User: How can a binder hold a site that mixes greasy side chains with charged groups and exposed backbone, partly on helices and partly on a loose tail? The target is an addiction module component from Agromyces.

Target sequence: MGMTEDTAAGRVEIERWWPHLSIEAKHRLLAELDADLDAETVAEIESITGGAAPDRLTPAEQRFVITQIEAVD

Starting minibinder, 84 residues: RKLVISTVRRFFGGRTADKFEKYLDDNLPPDASDEEALDAMVDFIEDLAKKLEGRNPGTANYYKDAKDYVRKELEKEIAAEKAS

Predicted structure:
Amino acid sequence: MGMTEDTAAGRVEIERWWPHLSIEAKHRLLAELDADLDAETVAEIESITGGAAPDRLTPAEQRFVITQIEAVD
Amino acid sequence: RKLVISTVRRFFGGRTADKFEKYLDDNLPPDASDEEALDAMVDFIEDLAKKLEGRNPGTANYYKDAKDYVRKELEKEIAAEKAS
């Protein structure tokens, strides 16, 4: 019990896993931001977070990703 | 060169892609090959990453990794187009 458990049920913040995704996973995700994530990408997220992964991005998460790939103000 | 610009838009955003298109217009002839545009993309993104290192190190690191990946993927796509 040394970590966040399944009983806390909820969406893991994208900031916790996005920086750790492989560039290959980022590439696949960026091809269709508004689509279901592929199984390989979900598996990477699960590995990073220790279990929780979304099946698609919310609009807020999509905006976060855009801020990470563009030069921001 | 359309292939390279569209890829920059997808991986580096629309503002970056617009700047890259102007960079191409200023630095390459209008009939430059996709290979030449890809080489230019690598230089352009590398310079942006350097500018970002002090302000936005997270995005700078992304640019460094993504440019290498995109270069490899576009080299494959360009080669496949020529083989077909």

Expert: It has to cover the nonpolar surface while finding partners for any polar groups it takes away from water. Everything said here about structures and binding outcomes comes from computational prediction, not measurement.

User: If we change the binder's tyrosine 69 to asparagine, do we lose affinity?

Expert: Yes, predicted affinity falls. Tyr69, on helix 4, rests against the target's Ile23, Glu24 and His27, and with asparagine no reliable binding arrangement emerges. A small amide probably cannot cover the same surface as the ring. The starting sequence remains our working design.

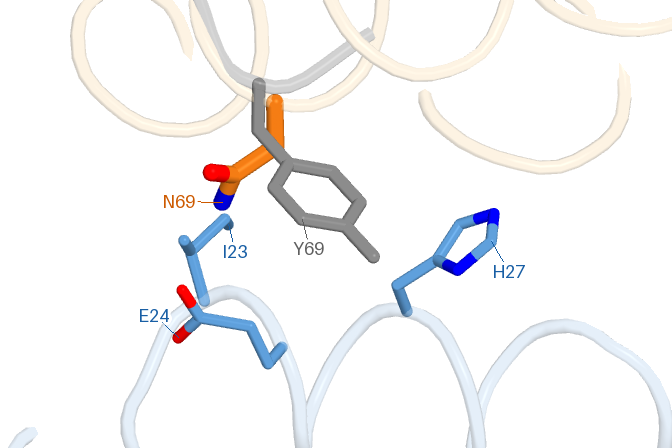
Tyrosine 69 to asparagine, overlaid on the earlier pose, with the old side chain gray, the new one orange and target Ile23, Glu24 and His27 blue. Throughout, dashed lines are the polar contacts of just the one model drawn; only those that persist from model to model count as bonds in the text.

User: Describe the binding consequence of tyrosine 62 to isoleucine.

Expert: Decline, by prediction. Tyr62, also on helix 4, lies against the target's Ile23, Lys26 and Ile69. The isoleucine design cannot be placed with confidence, which suggests that being hydrophobic is not enough without the ring's reach and flat face. Tyrosine stays.

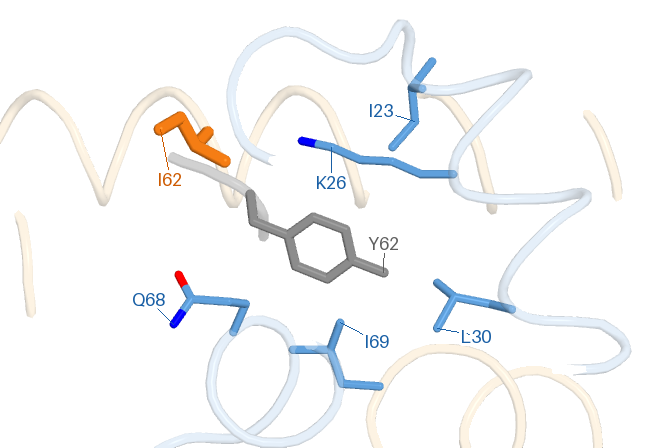
Tyrosine 62 to isoleucine, overlaid on the earlier pose, near target Ile23, Lys26 and Ile69.

User: Does phenylalanine 11 to methionine weaken the interaction?

Expert: No, the modelled interaction tightens. Both side chains reach from helix 1 to the target's His27, so the contacts alone do not explain the gain. Flexible methionine may settle more comfortably than a rigid ring. Met11 joins the working design.

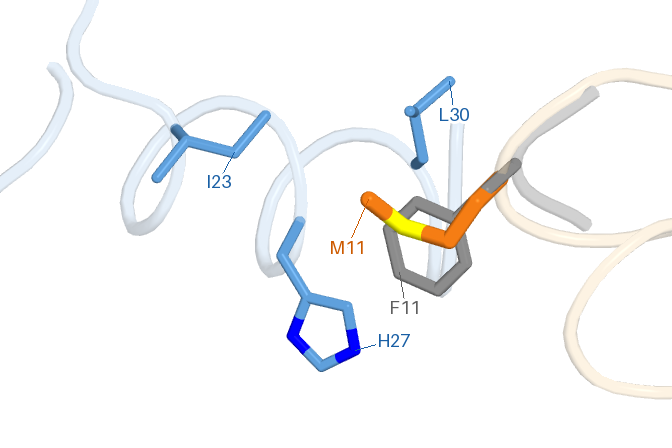
Phenylalanine 11 to methionine, with target Ile23, His27 and Leu30.

User: Should I expect threonine 7 to glutamate to leave binding intact, or change it?

Expert: Expect a change for the better. Thr7, on helix 1, has no steady target contact, whereas the longer glutamate hydrogen-bonds to the target's His27. The binder's Arg10 also comes to lie against that histidine, bonding to its side chain and backbone. Perhaps the carboxylate helps position the arginine, a helical turn away. Glu7 is kept.

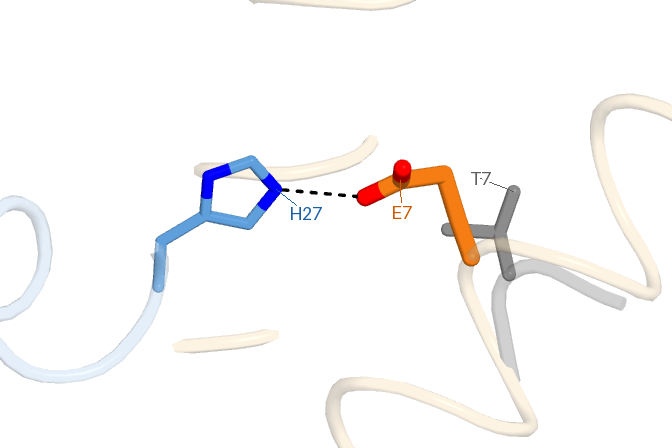
Threonine 7 to glutamate, with target His27.

User: Relative to the working design, would glutamate 73 to leucine raise or lower binding?

Expert: Raise it, the predictions say. The binder's Glu73, on helix 4, has no lasting contact with the target, while leucine grazes the target's His27. So light a touch is only a partial explanation, but a nonpolar neighbour may suit the ring better. Leu73 is carried forward.

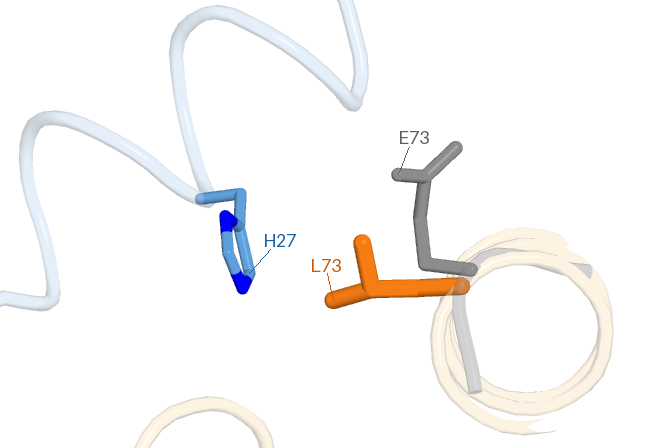
Glutamate 73 to leucine, with target His27.

User: State whether aspartate 65 to glutamate is favourable or unfavourable for binding.

Expert: Neither; it looks neutral in the model. Asp65, on helix 4, only brushes the target's Ile23. The longer glutamate makes fuller contact with no evident benefit, so the working design keeps aspartate.

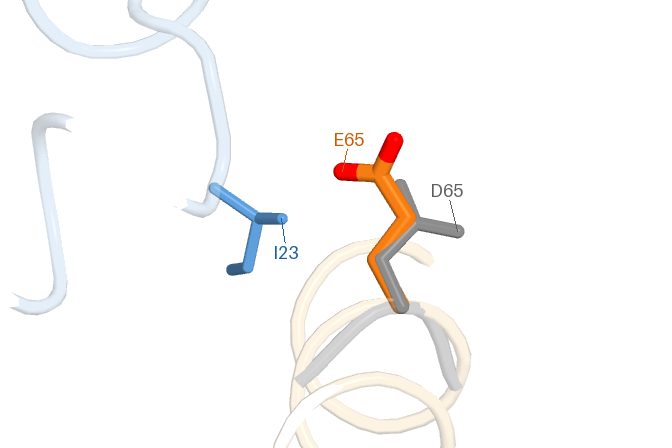
Aspartate 65 to glutamate, with target Ile23.

User: If we combine arginine 10 to leucine, arginine 15 to lysine and tyrosine 63 to histidine, do we lose affinity?

Expert: Yes, computed affinity falls. On helix 1, Leu10 still covers the target's His27, Leu30 and Ala31, but cannot make arginine's hydrogen bonds to His27. On helix 2, Arg15 has close contact and a backbone hydrogen bond with the target's Glu70, which Lys15 hardly reaches. On helix 4, Tyr63 touches the target's Ile69 and Ala71 and bonds to their backbones; His63 keeps only the bond to Ile69 and the contact with Ala71.

Elsewhere, binder Thr59 gains a bond to the backbone of target Gln68, and binder Met11 leaves target Leu30. The lost hydrogen bonds plausibly matter, but no single replacement can be blamed. This design is set aside.

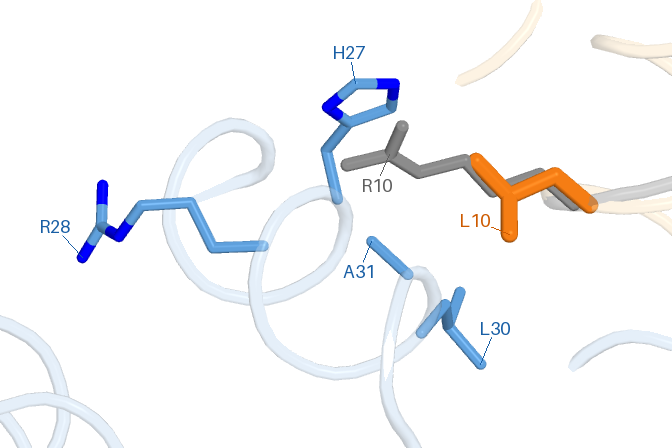
Arginine 10 to leucine, with target His27, Arg28, Leu30 and Ala31.

User: What is the binding consequence of glutamate 35 to aspartate?

Expert: None, as predicted. Neither acid engages the target from this helix 3 position, and the charge is unchanged. Glu35 stays.

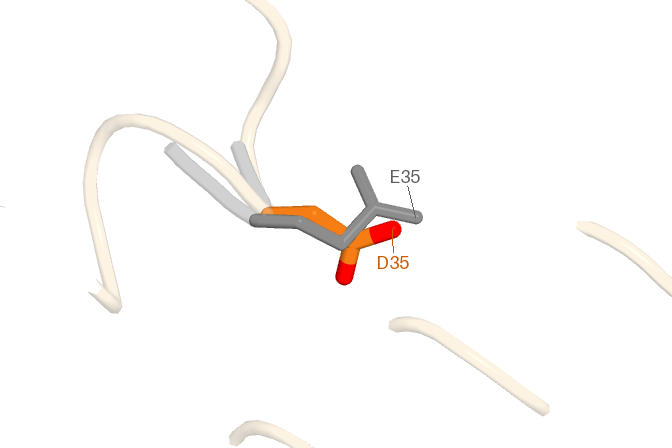
Glutamate 35 to aspartate, with no target residue close enough to draw.

User: Do glutamate 46 to aspartate, tyrosine 63 to histidine and valine 70 to serine together weaken the interaction?

Expert: No, the interaction is predicted to tighten. Binder positions 46, on helix 3, and 70, on helix 4, have no steady target contact before or after. His63 gives up tyrosine's contacts and hydrogen bonds with the target's Ile69 and Ala71 and leans on its Glu70 instead. Binder Thr59 gains a bond to the backbone of target Gln68, and binder Leu73 settles against target His27.

Those gains may outweigh the losses, but histidine also appears in the unsuccessful combination, so the credit belongs to the set. All three replacements enter the working design.

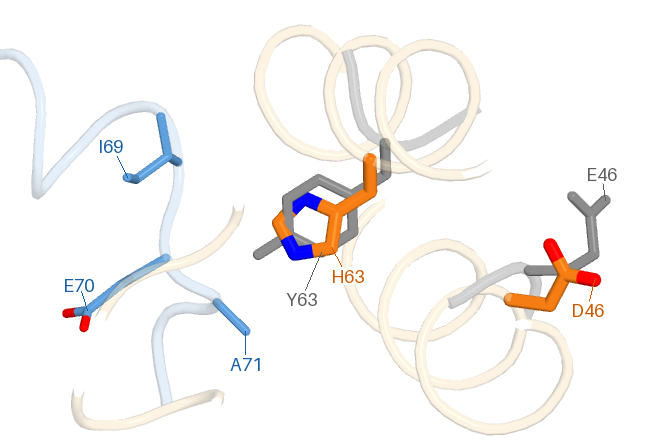
Tyrosine 63 to histidine and glutamate 46 to aspartate, with target Ile69, Glu70 and Ala71.

User: Should glycine 13 to tyrosine leave binding intact, or change it?

Expert: Change it, and much for the worse, according to the prediction. Gly13, in a binder loop, skims the target's Ile69 and Glu70. Tyrosine presses against both and against Ile66, while binder Thr16 gains a bond to the backbone of target Ala71. Added contacts do not explain a loss. The turn may need backbone angles that glycine adopts easily, or lack room for a ring. Glycine stays.

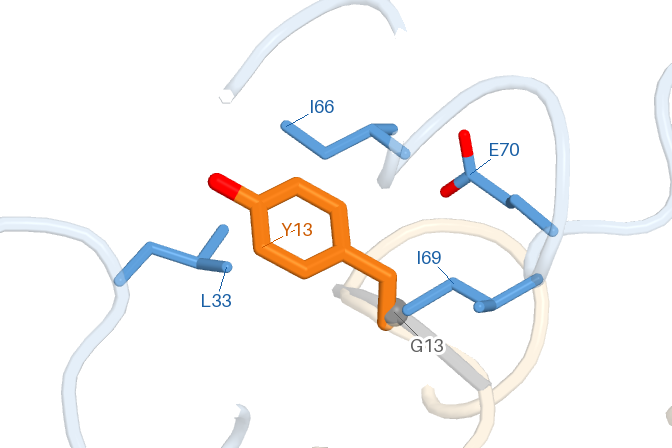
Glycine 13 to tyrosine, with target Leu33, Ile66, Ile69 and Glu70.

User: Against the working design, would leucine 52 to lysine raise or lower binding?

Expert: It is expected to lower it sharply. Leu52, on helix 3, sits against Ala71 in the target's tail, and the lysine design finds no convincing pose. A charged side chain is probably a poor partner for alanine's methyl group. Leucine is retained.

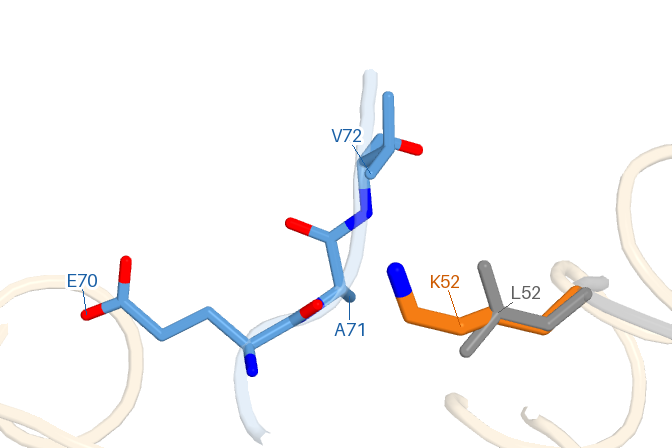
Leucine 52 to lysine, overlaid on the earlier pose, with target Glu70, Ala71 and Val72.

User: Is glycine 58 to threonine favourable or unfavourable for binding?

Expert: Neither; the computed effect is neutral. Neither residue holds the target from this spot on helix 4. Binder His63 gains contact with target Ala71 while binder Thr59 loses its bond to the backbone of target Gln68, changes that may offset each other. Gly58 remains.

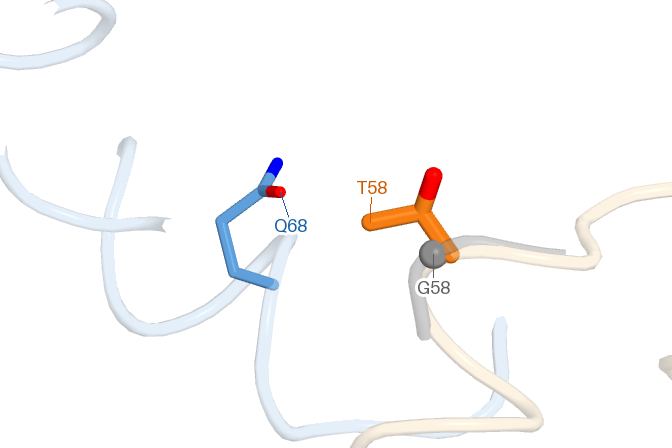
Glycine 58 to threonine, with target Gln68.

User: If we change lysine 22 to arginine, do we lose affinity?

Expert: No, predicted affinity is kept. This helix 2 replacement preserves the positive charge, and neither side chain has a steady partner on the target. The working design keeps lysine.

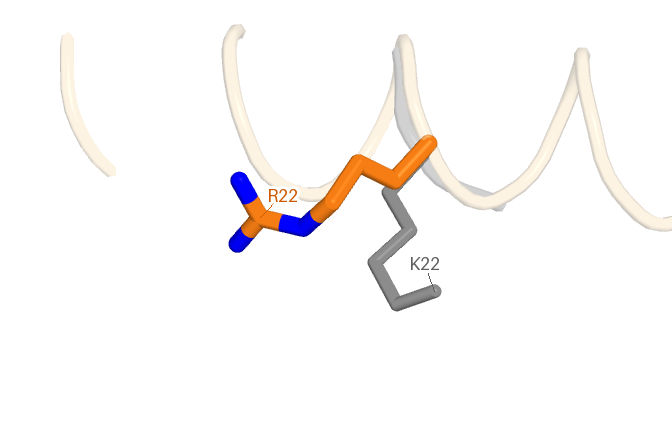
Lysine 22 to arginine, with no target residue near enough to show.

User: Describe glutamate 35 to aspartate, now on the current working design.

Expert: Neutral, again by prediction. This helix 3 position still makes no lasting target contact with either acid, and the replacement is not adopted.

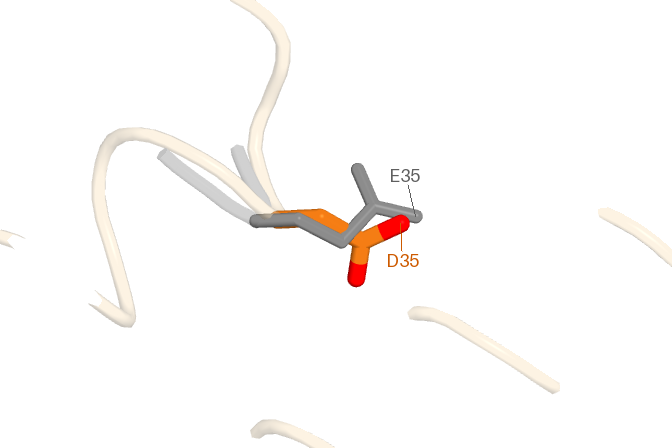
Glutamate 35 to aspartate, with no target residue within drawing range.

User: Does leucine 73 to asparagine weaken the interaction?

Expert: Yes, it weakens the modelled interaction. Leu73 now rests against the target's His27, which asparagine only grazes. Binder His63 gains a bond to the backbone of target Ile69, apparently too little to compensate. With both glutamate and asparagine faring worse than leucine, this helix 4 position seems to prefer nonpolar bulk. Leu73 stays.

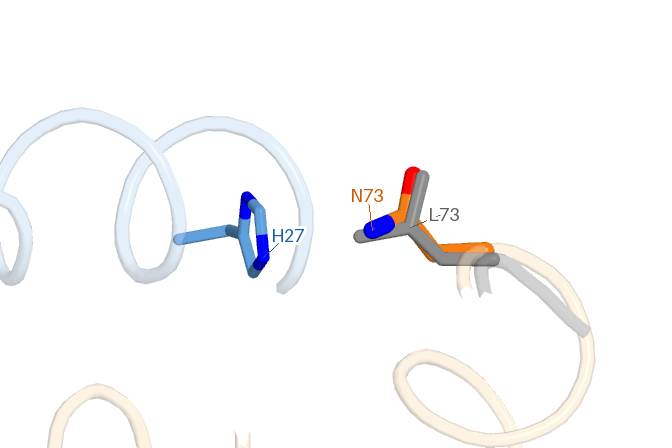
Leucine 73 to asparagine, with target His27.

User: Should I expect leucine 52 to isoleucine to leave binding intact, or change it?

Expert: Expect a large change for the worse. Leucine meets the target's Ala71, but isoleucine holds no steady contact. The two are isomers, so charge cannot be the common reason that lysine and isoleucine fare badly here. Shape probably matters, since isoleucine branches closer to the backbone of helix 3. Leu52 is kept.

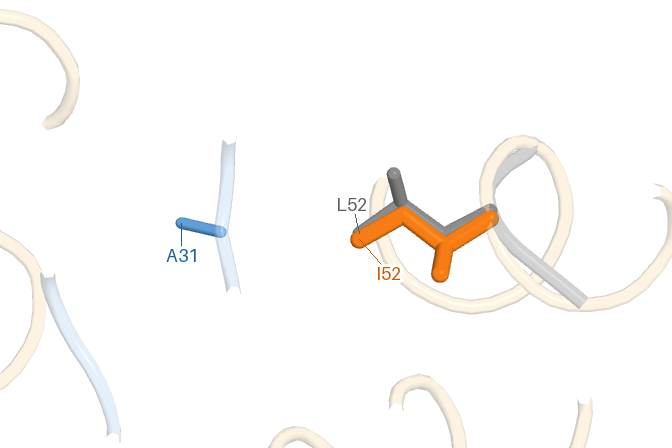
Leucine 52 to isoleucine, with the old binder overlaid on the new pose and target Ala31 drawn.

User: Relative to the working design, would arginine 55 to asparagine raise or lower binding?

Expert: Lower it, on the model's evidence. Arg55 extends from helix 3 to hydrogen-bond with the backbone of the target's Val72. Asparagine can also donate hydrogen bonds, but makes no stable contact here, presumably because it is too short. Arginine stays.

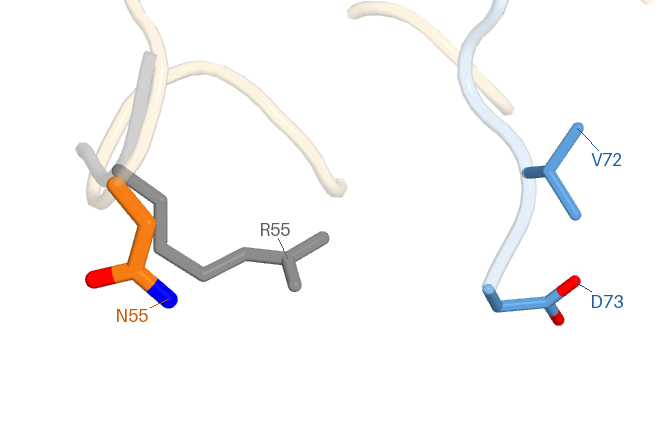
Arginine 55 to asparagine, with target Val72 and Asp73.

User: Which design is best overall?

Expert: The working design, which carries threonine 7 to glutamate, phenylalanine 11 to methionine, glutamate 46 to aspartate, tyrosine 63 to histidine, valine 70 to serine and glutamate 73 to leucine. It is predicted to bind far better than the start, with a confidently modelled interface.

Its sequence: RKLVISEVRRMFGGRTADKFEKYLDDNLPPDASDEEALDAMVDFIDDLAKKLEGRNPGTANYHKDAKDYSRKLLEKEIAAEKAS

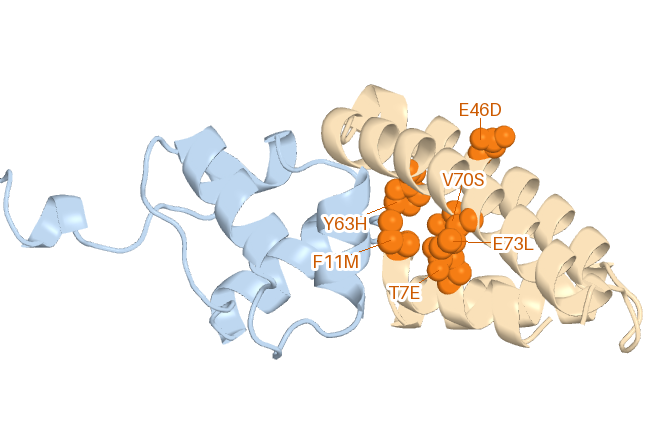
The whole final complex, with the target pale blue, the binder pale orange and the side chains that differ from the start as orange spheres.

User: What does this target want from a binder?

Expert: The predictions favour a grip on two regions. On the target helix running through Ile23, His27 and Ala31, they favour broad aromatic rings at binder positions 62 and 69, flexible methionine at 11 and nonpolar leucine at 73. The binder's Glu7 and Arg10 supply hydrogen bonds to the target's His27, though arginine's contribution is never isolated.

Along the target's end, from Gln68 to Val72, they favour leucine specifically at binder position 52, which joins Leu48 against target Ala71, and a long hydrogen-bond donor such as arginine at 55. Binder Thr59 bonds to the target's backbone, while target Glu70 is held by the backbone of binder Gly14 and Arg15 and touched by His63, a residue favoured only as part of a combination.

The predictions argue against giving up the rings at binder positions 62 and 69, adding bulk at Gly13, putting charge or different branching at 52, shortening 55 or making 73 polar. Lone conservative replacements away from the interface offer no expected gain, and extra contact does not by itself mean better predicted binding.